Biochemist: A phenylalanine stands out on the helical face of our target, PTS lactose/cellobiose transporter subunit IIA from an unclassified Faecalibacterium.

The target sequence: MDEKLLVTIFQIIGAAGSAKSNYMEAMAAAREGNFDEIDRLLKEGDDFYKEAHDIHIDLLGMQDSEEGLPTSLILIHAEDQMMSAEQTRMMAEEFIYLYKDKYGVKD

The starting antibody Fv: VH: EVQLVQSGAEVKKPGSSVKVSCKASGYNVADYILHWVRQAPGQGLEWIGYIFPAYGLTKYAQKFQGRVTLTSDKSTSTAYMELSSLRSEDTAVYYCARLEIYPFILGVWGQGTTVTVSS VL: DIQMTQSPSSLSASVGDRVTITCRASEHIRGFLSWYQQKPGKVPKLLIYNRSKLYEGVPSRFSGSGSGTDFTLTISSLQPEDVATYYCQHVYGLIATFGQGTRLEIK

A model of the two together, with the target as the first chain:
Amino acid sequence: MDEKLLVTIFQIIGAAGSAKSNYMEAMAAAREGNFDEIDRLLKEGDDFYKEAHDIHIDLLGMQDSEEGLPTSLILIHAEDQMMSAEQTRMMAEEFIYLYKDKYGVKD
Amino acid sequence: EVQLVQSGAEVKKPGSSVKVSCKASGYNVADYILHWVRQAPGQGLEWIGYIFPAYGLTKYAQKFQGRVTLTSDKSTSTAYMELSSLRSEDTAVYYCARLEIYPFILGVWGQGTTVTVSS
Amino acid sequence: DIQMTQSPSSLSASVGDRVTITCRASEHIRGFLSWYQQKPGKVPKLLIYNRSKLYEGVPSRFSGSGSGTDFTLTISSLQPEDVATYYCQHVYGLIATFGQGTRLEIK
């Protein structure tokens, strides 16, 4: 596997993982009734997700080359980490709403 | 328990070579990226290079290119750093450290191997 | 290649003081900045990852912040056991780059 491709794949995994970690931390804060940091945590997660997405666009450029983009388990893993982070973000919004309702926080 | 255990201290003459081993337990060294870092007496941490055996990748800092070779042995779960043409300024503690890809940290360090280069 | 420059090179502070150590990257980076503590005669230990995340078991008096090119490690109330050299570190393209270190002493 080409070194540049492999490094790109690992950068996506790292950035997507960092986004997901922020979203999980936001949900944990909401579970504890601590709503002061949630907007910051979601913003930081979104910044990491944007980084992963920007790197992923580089992969799309490689797919359009004459050689194409090889299929491998590690490439599939990078794709599933992107999806996992996006799904976690959507769930974080729903859980934060539920915990705000539980603690009587209306906004 | 994940551990990295390095070989013992070495005393070497200028112009010779040294080969430091780093044995992984709790995982196989072939499956993870392993970094090599050194620290001269009273100095900071200096990156030497990495090996990623699963993908046949090695990368060396420019300063060490041509003098360092990183290898691994899957059957013994042991990585090796060989540094040739030793000089007195190569006197240092040499560390191996495993990179955790998420979140790109050196989470597990070997205990260090002191290499002394003197006449 | 990215270069990491720490300041100050050394400092002395009293127990209870707020201590700030900075790390400047030669170009804009994101998220993959970490801080390590190395006590005399010991191997380096991770304190902070992803610029601001506290590693498991690290006392809450440690915090990290920053973005772009400027990053900060803060000790809110210096303790005697914090005598160490502190390193910032960035991973880019699987290459690890360390700052030159900041030696912290108790006055």

Structural biologist: That is Phe10, which the antibody surrounds with hydrophobic side chains. Every structure here is computed, and every verdict on binding reflects a predicted interface rather than a measurement. Numbering is sequential along each chain, and residues without a heavy-chain or light-chain label belong to the target.

Biochemist: What do heavy-chain Leu57Tyr and Phe104Tyr do in the first round?

Structural biologist: The leucine rests on Glu3 and Leu6, the phenylalanine on Gln11 and Gly14. The pair is predicted to impair binding. No reliable pose emerges, though added bulk and hydroxyl groups may fit poorly against the helix.

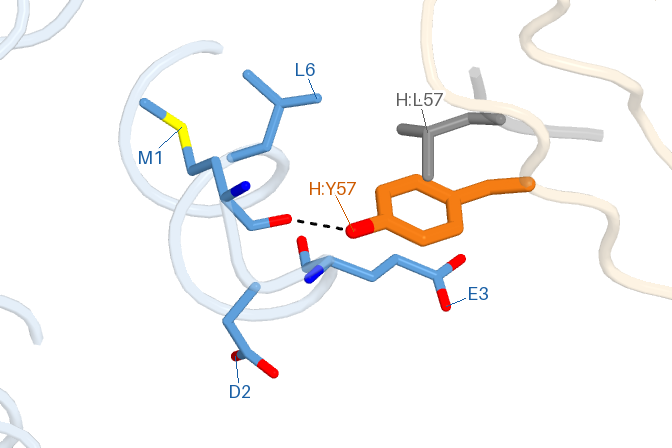
Heavy-chain Leu57Tyr is shown near Glu3 and Leu6, with the old side chain gray, the new one orange and target residues blue. The close-ups each come from a single predicted structure, whose polar contacts are dashed; a bond that most other predictions lack is treated as absent in the text.

Biochemist: And heavy-chain Phe52Trp and Tyr55Ser, with light-chain Arg51Thr?

Structural biologist: The original residues contact Phe10, Leu6 and, faintly, Glu44, respectively. Predicted binding is weaker. The placement is uncertain, but serine probably covers less of Leu6 than tyrosine does.

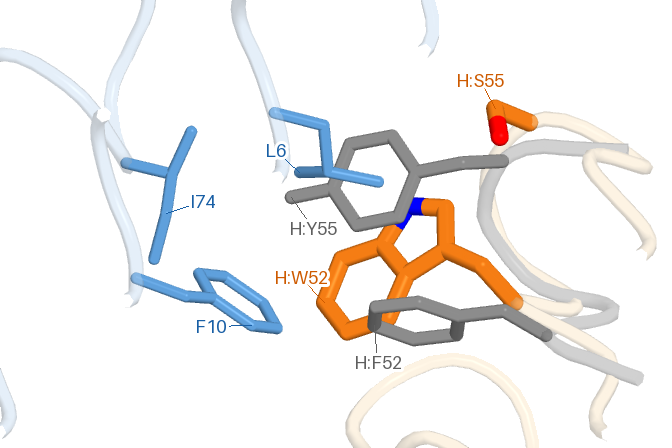
Heavy-chain Phe52Trp and Tyr55Ser appear with Leu6, Phe10 and Ile74.

Biochemist: What about heavy-chain Pro53Ala and Pro103His, plus light-chain Tyr92Lys?

Structural biologist: Neither proline has a lasting target contact, and the tyrosine grazes Gln11. This set is predicted to boost binding and becomes the running best. The histidine brushes Gly17, Ser18 and Ser21, the lysine still grazes Gln11, and the alanine makes no steady contact. Heavy-chain Tyr102 trades its Gly17 hydrogen bond and Ser18 packing for a hydrogen bond to His77 and packing on Ile13. Removing the adjacent proline may let that loop resettle, though no mutation is tested alone.

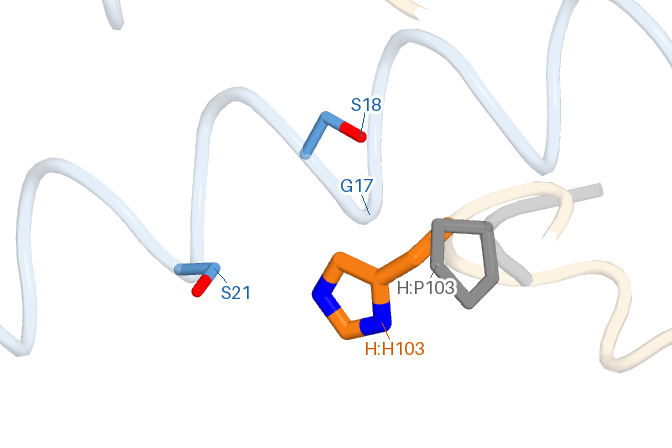
Heavy-chain Pro103His is drawn beside Gly17, Ser18 and Ser21.

Biochemist: From there, how do heavy-chain Tyr55Phe and Leu57Ile fare with light-chain Arg51Tyr?

Structural biologist: The tyrosine now covers Leu6, Phe10 and Ile74, the leucine meets Glu3, Leu6 and Phe10, and the arginine forms a salt bridge with Glu44. Predicted affinity is far lower. Without a trustworthy pose, I can only suspect the lost charge pair or isoleucine's different branching.

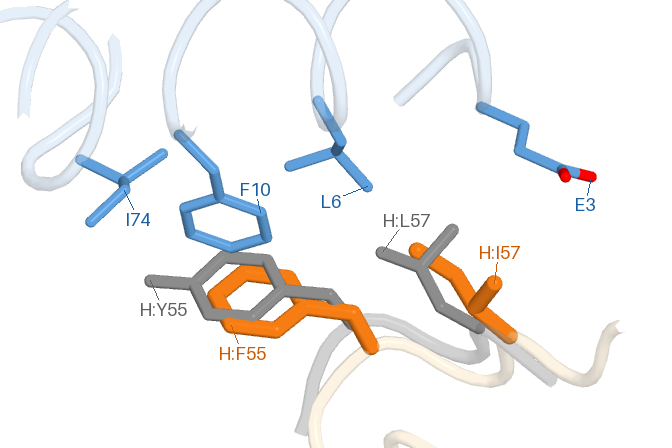
Heavy-chain Tyr55Phe and Leu57Ile are shown with Glu3, Leu6, Phe10 and Ile74.

Biochemist: Next come heavy-chain Tyr55Thr and Tyr102Trp.

Structural biologist: The first tyrosine covers that same hydrophobic patch, while the second lies on Ile13 and hydrogen-bonds to His77 and, backbone to backbone, Ser18. The variant is predicted to bind much worse. Its position is unresolved, but threonine offers less surface, and tryptophan lacks the hydroxyl that probably engages His77.

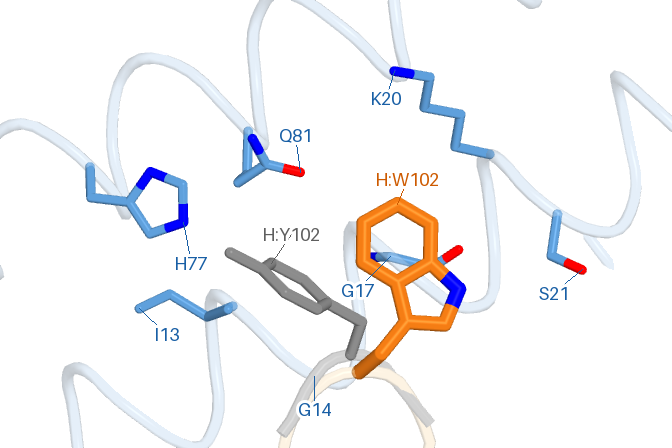
Heavy-chain Tyr102Trp appears among Ile13, Gly17, His77 and Gln81.

Biochemist: What of heavy-chain Phe104Ile with light-chain Arg30Trp?

Structural biologist: The phenylalanine lies over Gln11 and Gly14, the arginine against Glu51. Together the mutations are predicted to diminish binding sharply, and no dependable pose results. Glycine leaves a flat spot on a helix, which may suit a ring better than a branched side chain.

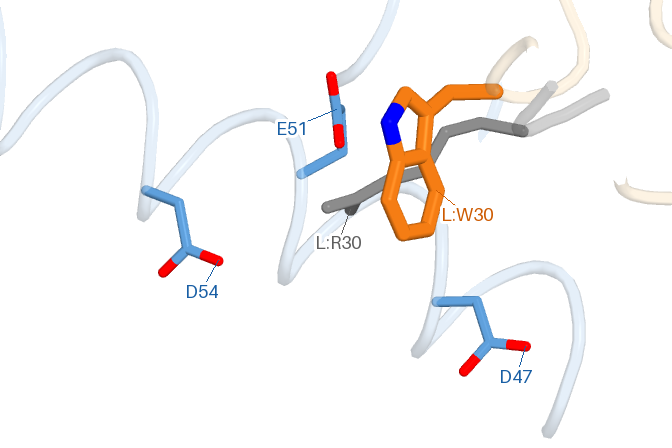
Light-chain Arg30Trp is shown near Asp47, Glu51 and Asp54.

Biochemist: And light-chain Phe32Ile, Ser52Phe and Leu94Met?

Structural biologist: The phenylalanine spans Gly14, Ala15, Phe48 and Glu51, the serine skims Arg40 and Glu44, and the leucine meets Val7 and Phe10. Predicted binding is much weaker. The arrangement is unclear, but the set plausibly removes a ring from a flat surface and forces another among charges.

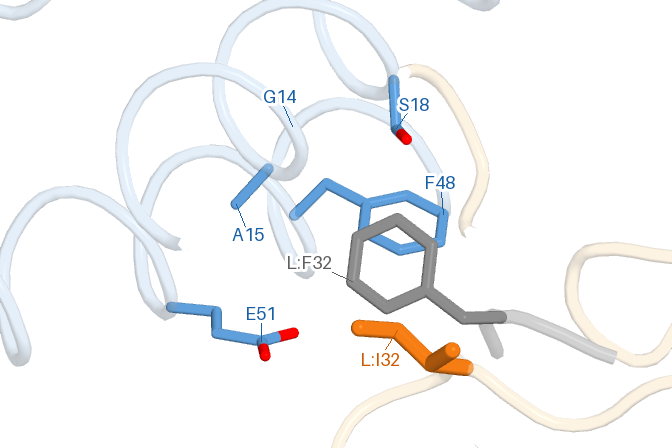
Light-chain Phe32Ile appears with Gly14, Ala15, Phe48 and Glu51.

Biochemist: Heavy-chain Tyr55Phe returns, now with heavy-chain Phe104Ser.

Structural biologist: Again, the tyrosine contacts Leu6, Phe10 and Ile74, and the phenylalanine Gln11 and Gly14. Predicted affinity is lower. The new phenylalanine keeps all three contacts, whereas serine holds none steadily, and light-chain Gly93 loses its backbone hydrogen bond to Gln11. That points to the missing ring over Gly14, without proving it.

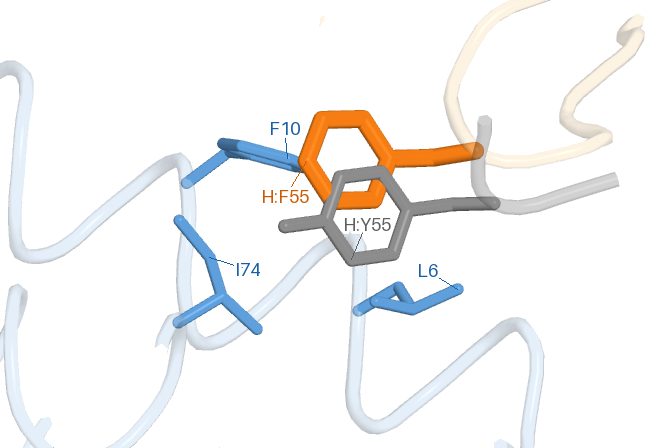
Heavy-chain Tyr55Phe is drawn against Leu6, Phe10 and Ile74.

Biochemist: How about heavy-chain Tyr55Val and Phe104Arg, with light-chain Arg51Lys?

Structural biologist: These replace the rings on Leu6 and Gly14 and the salt-bridge partner of Glu44. They are predicted to impair binding severely, leaving no credible pose. Lysine preserves its position's charge, so I suspect the lost rings more.

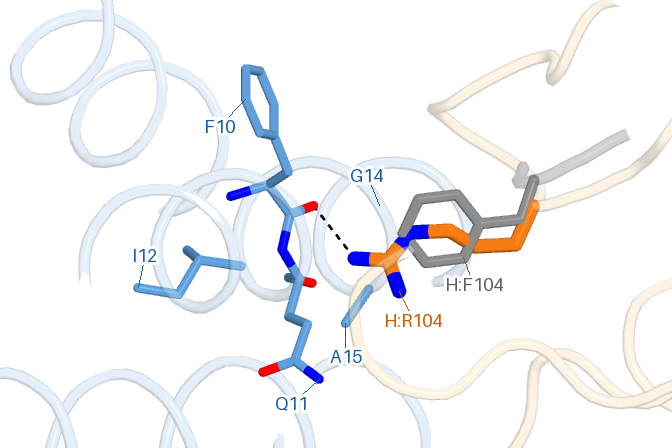
Heavy-chain Phe104Arg is shown near Phe10, Gln11 and Gly14.

Biochemist: What happens with heavy-chain Phe104Trp and light-chain Ser52Leu?

Structural biologist: The phenylalanine sits on Gln11 and Gly14, and the serine lightly touches Arg40 and Glu44. This design is predicted to bind far worse. It cannot be placed with confidence, but tryptophan may be too large, or leucine too greasy for charged neighbors.

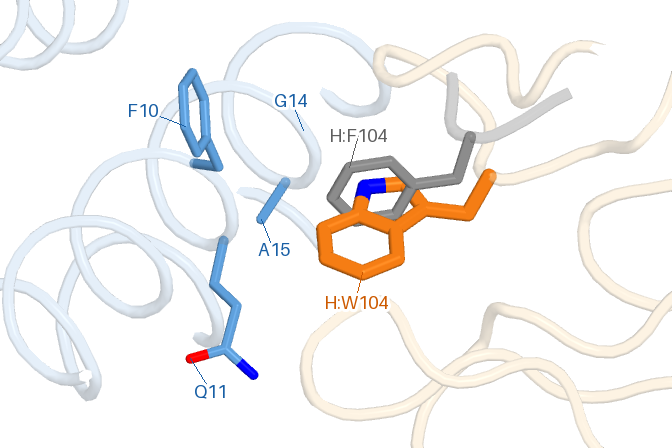
Heavy-chain Phe104Trp appears beside Phe10, Gln11, Gly14 and Ala15.

Biochemist: And heavy-chain Ile101Pro and Phe104Met, with light-chain Leu94Ile?

Structural biologist: The original isoleucine and leucine both press on Phe10, the leucine also on Val7, and the phenylalanine covers Gln11 and Gly14. Predicted affinity is much lower. There is no convincing pose, though the replacements are all nonpolar, suggesting that shape matters too.

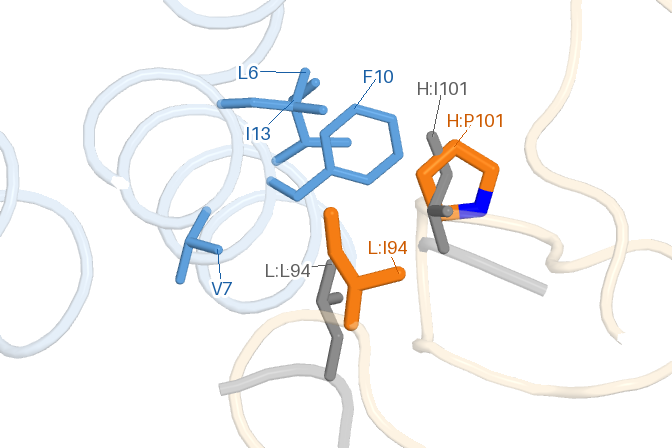
Light-chain Leu94Ile and heavy-chain Ile101Pro are shown with Val7, Phe10 and Ile13.

Biochemist: What about heavy-chain Tyr50Gly and light-chain Phe32Tyr?

Structural biologist: The tyrosine just reaches Val7, while the phenylalanine contacts Gly14, Ala15, Phe48 and Glu51. The pair is predicted to diminish binding greatly. With the pose in doubt, either a cavity left by glycine or a crowded hydroxyl could be responsible.

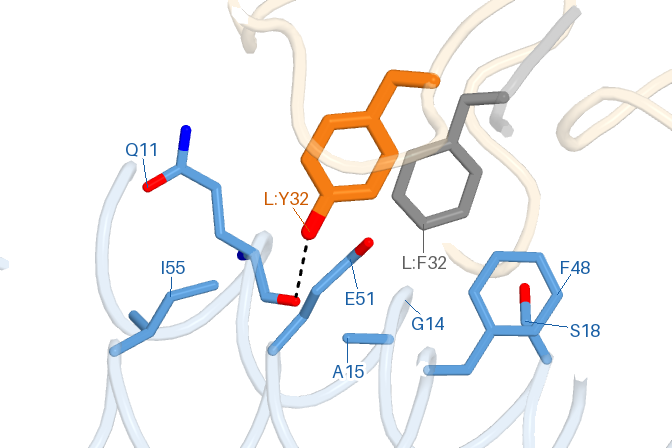
Light-chain Phe32Tyr is drawn near Gly14, Ala15, Phe48 and Glu51.

Biochemist: Then heavy-chain Phe52Leu and light-chain Ala96Leu?

Structural biologist: The phenylalanine leans on Phe10, and the alanine has no consistent target contact. Predicted binding is stronger, making this the running best. Heavy-chain Leu52 keeps Phe10, while light-chain Leu96 still makes no steady contact. Heavy-chain Ile33 gains Phe10, heavy-chain Lys59 forms a salt bridge with Glu3, and heavy-chain Ile101 makes a backbone hydrogen bond with Gly14. Meanwhile, heavy-chain Tyr55 leaves Phe10 and light-chain Gly93 loses its Gln11 bond. The smaller leucine may let Phe10 settle differently, although the two mutations cannot be separated.

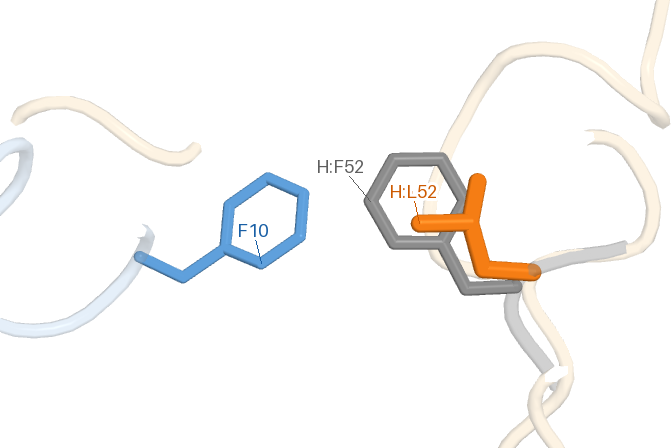
Heavy-chain Phe52Leu is shown against Phe10.

Biochemist: How do light-chain Arg30Ser and Gly93Asn fare on that background?

Structural biologist: The arginine rests on Glu51, and the glycine only brushes Val7 and Gln11. They are predicted to improve binding, so both enter the running best. Serine hardly reaches Glu51, but asparagine packs against Val7 and its backbone hydrogen-bonds to Gln11. Heavy-chain Tyr102 adds a backbone hydrogen bond to Ser18, light-chain Arg51 packs against Glu44, and light-chain Ser52 hydrogen-bonds to Arg40. Replacing flexible glycine may steady its loop.

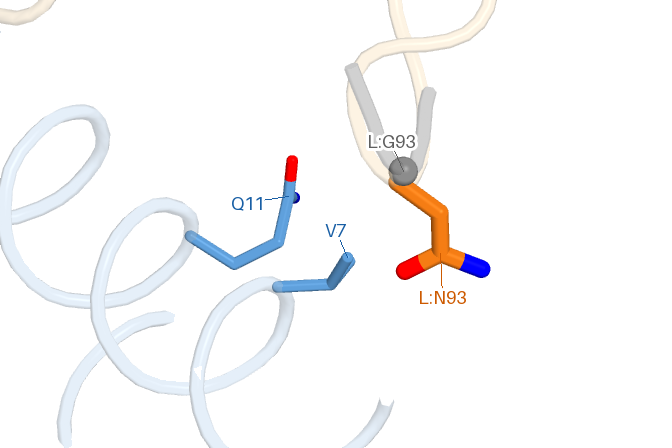
Light-chain Gly93Asn appears with Val7 and Gln11.

Biochemist: And heavy-chain His103Thr, with light-chain Arg51Ala and Asn93Leu?

Structural biologist: The histidine now lies on Ser18 and hydrogen-bonds to Ser21, the arginine meets Glu44, and the asparagine engages Val7 and Gln11. The variant is predicted to bind worse. Leucine keeps asparagine's contacts and adds packing on Gln11, and light-chain Leu94 gains Val7. However, threonine only grazes Ser18, alanine loses Glu44, and heavy-chain Tyr102 drops a backbone bond to Ser18. Those losses probably outweigh the extra packing.

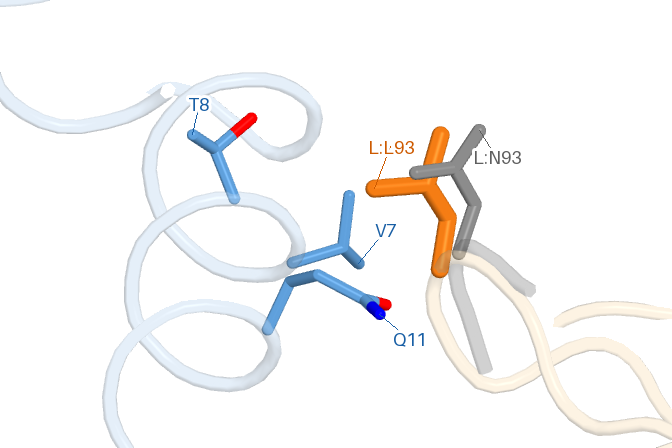
Light-chain Asn93Leu is drawn beside Val7, Thr8 and Gln11.

Biochemist: What about heavy-chain Ala54Gly and Tyr102Asp, with light-chain Val91His?

Structural biologist: Alanine and valine make no stable target contact, while the tyrosine packs against Ile13, His77 and Gln81 and hydrogen-bonds to Ser18 and His77. Predicted binding is far weaker. Aspartate retains only the His77 bond, glycine holds no contact, and histidine skims Gln11. The pose moves, and despite some new packing, heavy-chain Leu52 loses Phe10 and heavy-chain Tyr55 loses Leu6 and Ile74. The removed ring probably helps anchor the antibody.

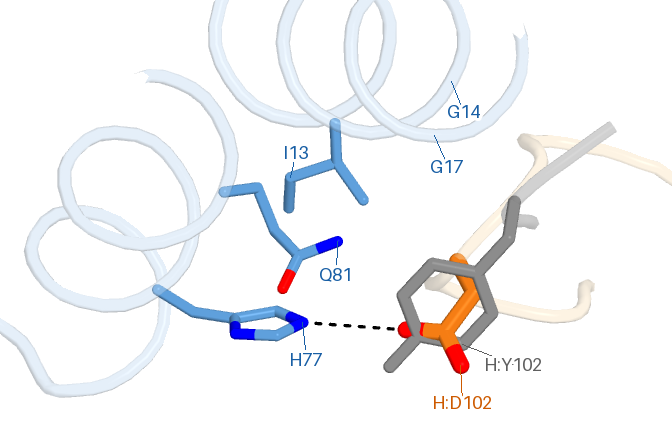
Heavy-chain Tyr102Asp is shown among Ile13, His77 and Gln81.

Biochemist: Which design is best overall?

Structural biologist: The one carrying heavy-chain Phe52Leu, Pro53Ala and Pro103His, with light-chain Arg30Ser, Tyr92Lys, Gly93Asn and Ala96Leu. Its predicted affinity is far higher than the starting design's, and its modelled interface is confident.

Its sequence: VH: EVQLVQSGAEVKKPGSSVKVSCKASGYNVADYILHWVRQAPGQGLEWIGYILAAYGLTKYAQKFQGRVTLTSDKSTSTAYMELSSLRSEDTAVYYCARLEIYHFILGVWGQGTTVTVSS VL: DIQMTQSPSSLSASVGDRVTITCRASEHISGFLSWYQQKPGKVPKLLIYNRSKLYEGVPSRFSGSGSGTDFTLTISSLQPEDVATYYCQHVKNLILTFGQGTRLEIK

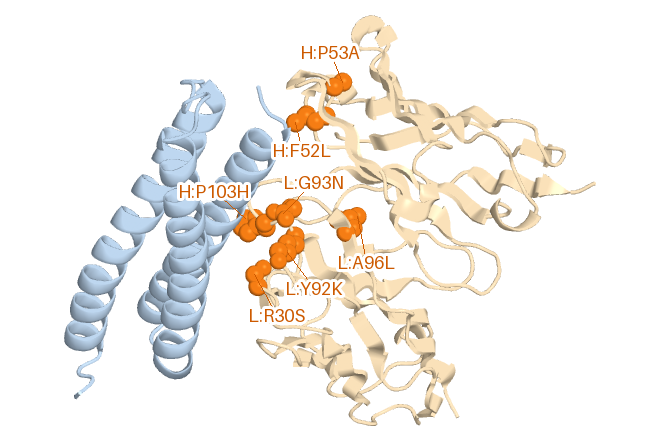
The final complex shows the target in pale blue, the binder in pale orange and side chains differing from the start as orange spheres.

Biochemist: So what does this target want?

Structural biologist: The predictions favor aliphatic side chains around Phe10, from heavy-chain Ile33, Leu52 and Ile101 and light-chain Leu94. They favor plain rings over Gly14, from heavy-chain Phe104 and light-chain Phe32, with heavy-chain Tyr55 covering Leu6 and Ile74 and heavy-chain Tyr102 joining Ile13 to His77.

Polar partners complete the preferred interface: heavy-chain His103 for Ser21, light-chain Asn50 for Ser18, light-chain Ser52 for Arg40 and Glu44, light-chain Lys53 for Asn22 and Glu25, and the backbone of light-chain Asn93 for Gln11.

The predictions disfavor replacing those four rings, putting hydrophobic bulk at light-chain position 52, or giving up light-chain Arg51 beside Glu44. Since every round combines mutations, each single-position preference remains an inference.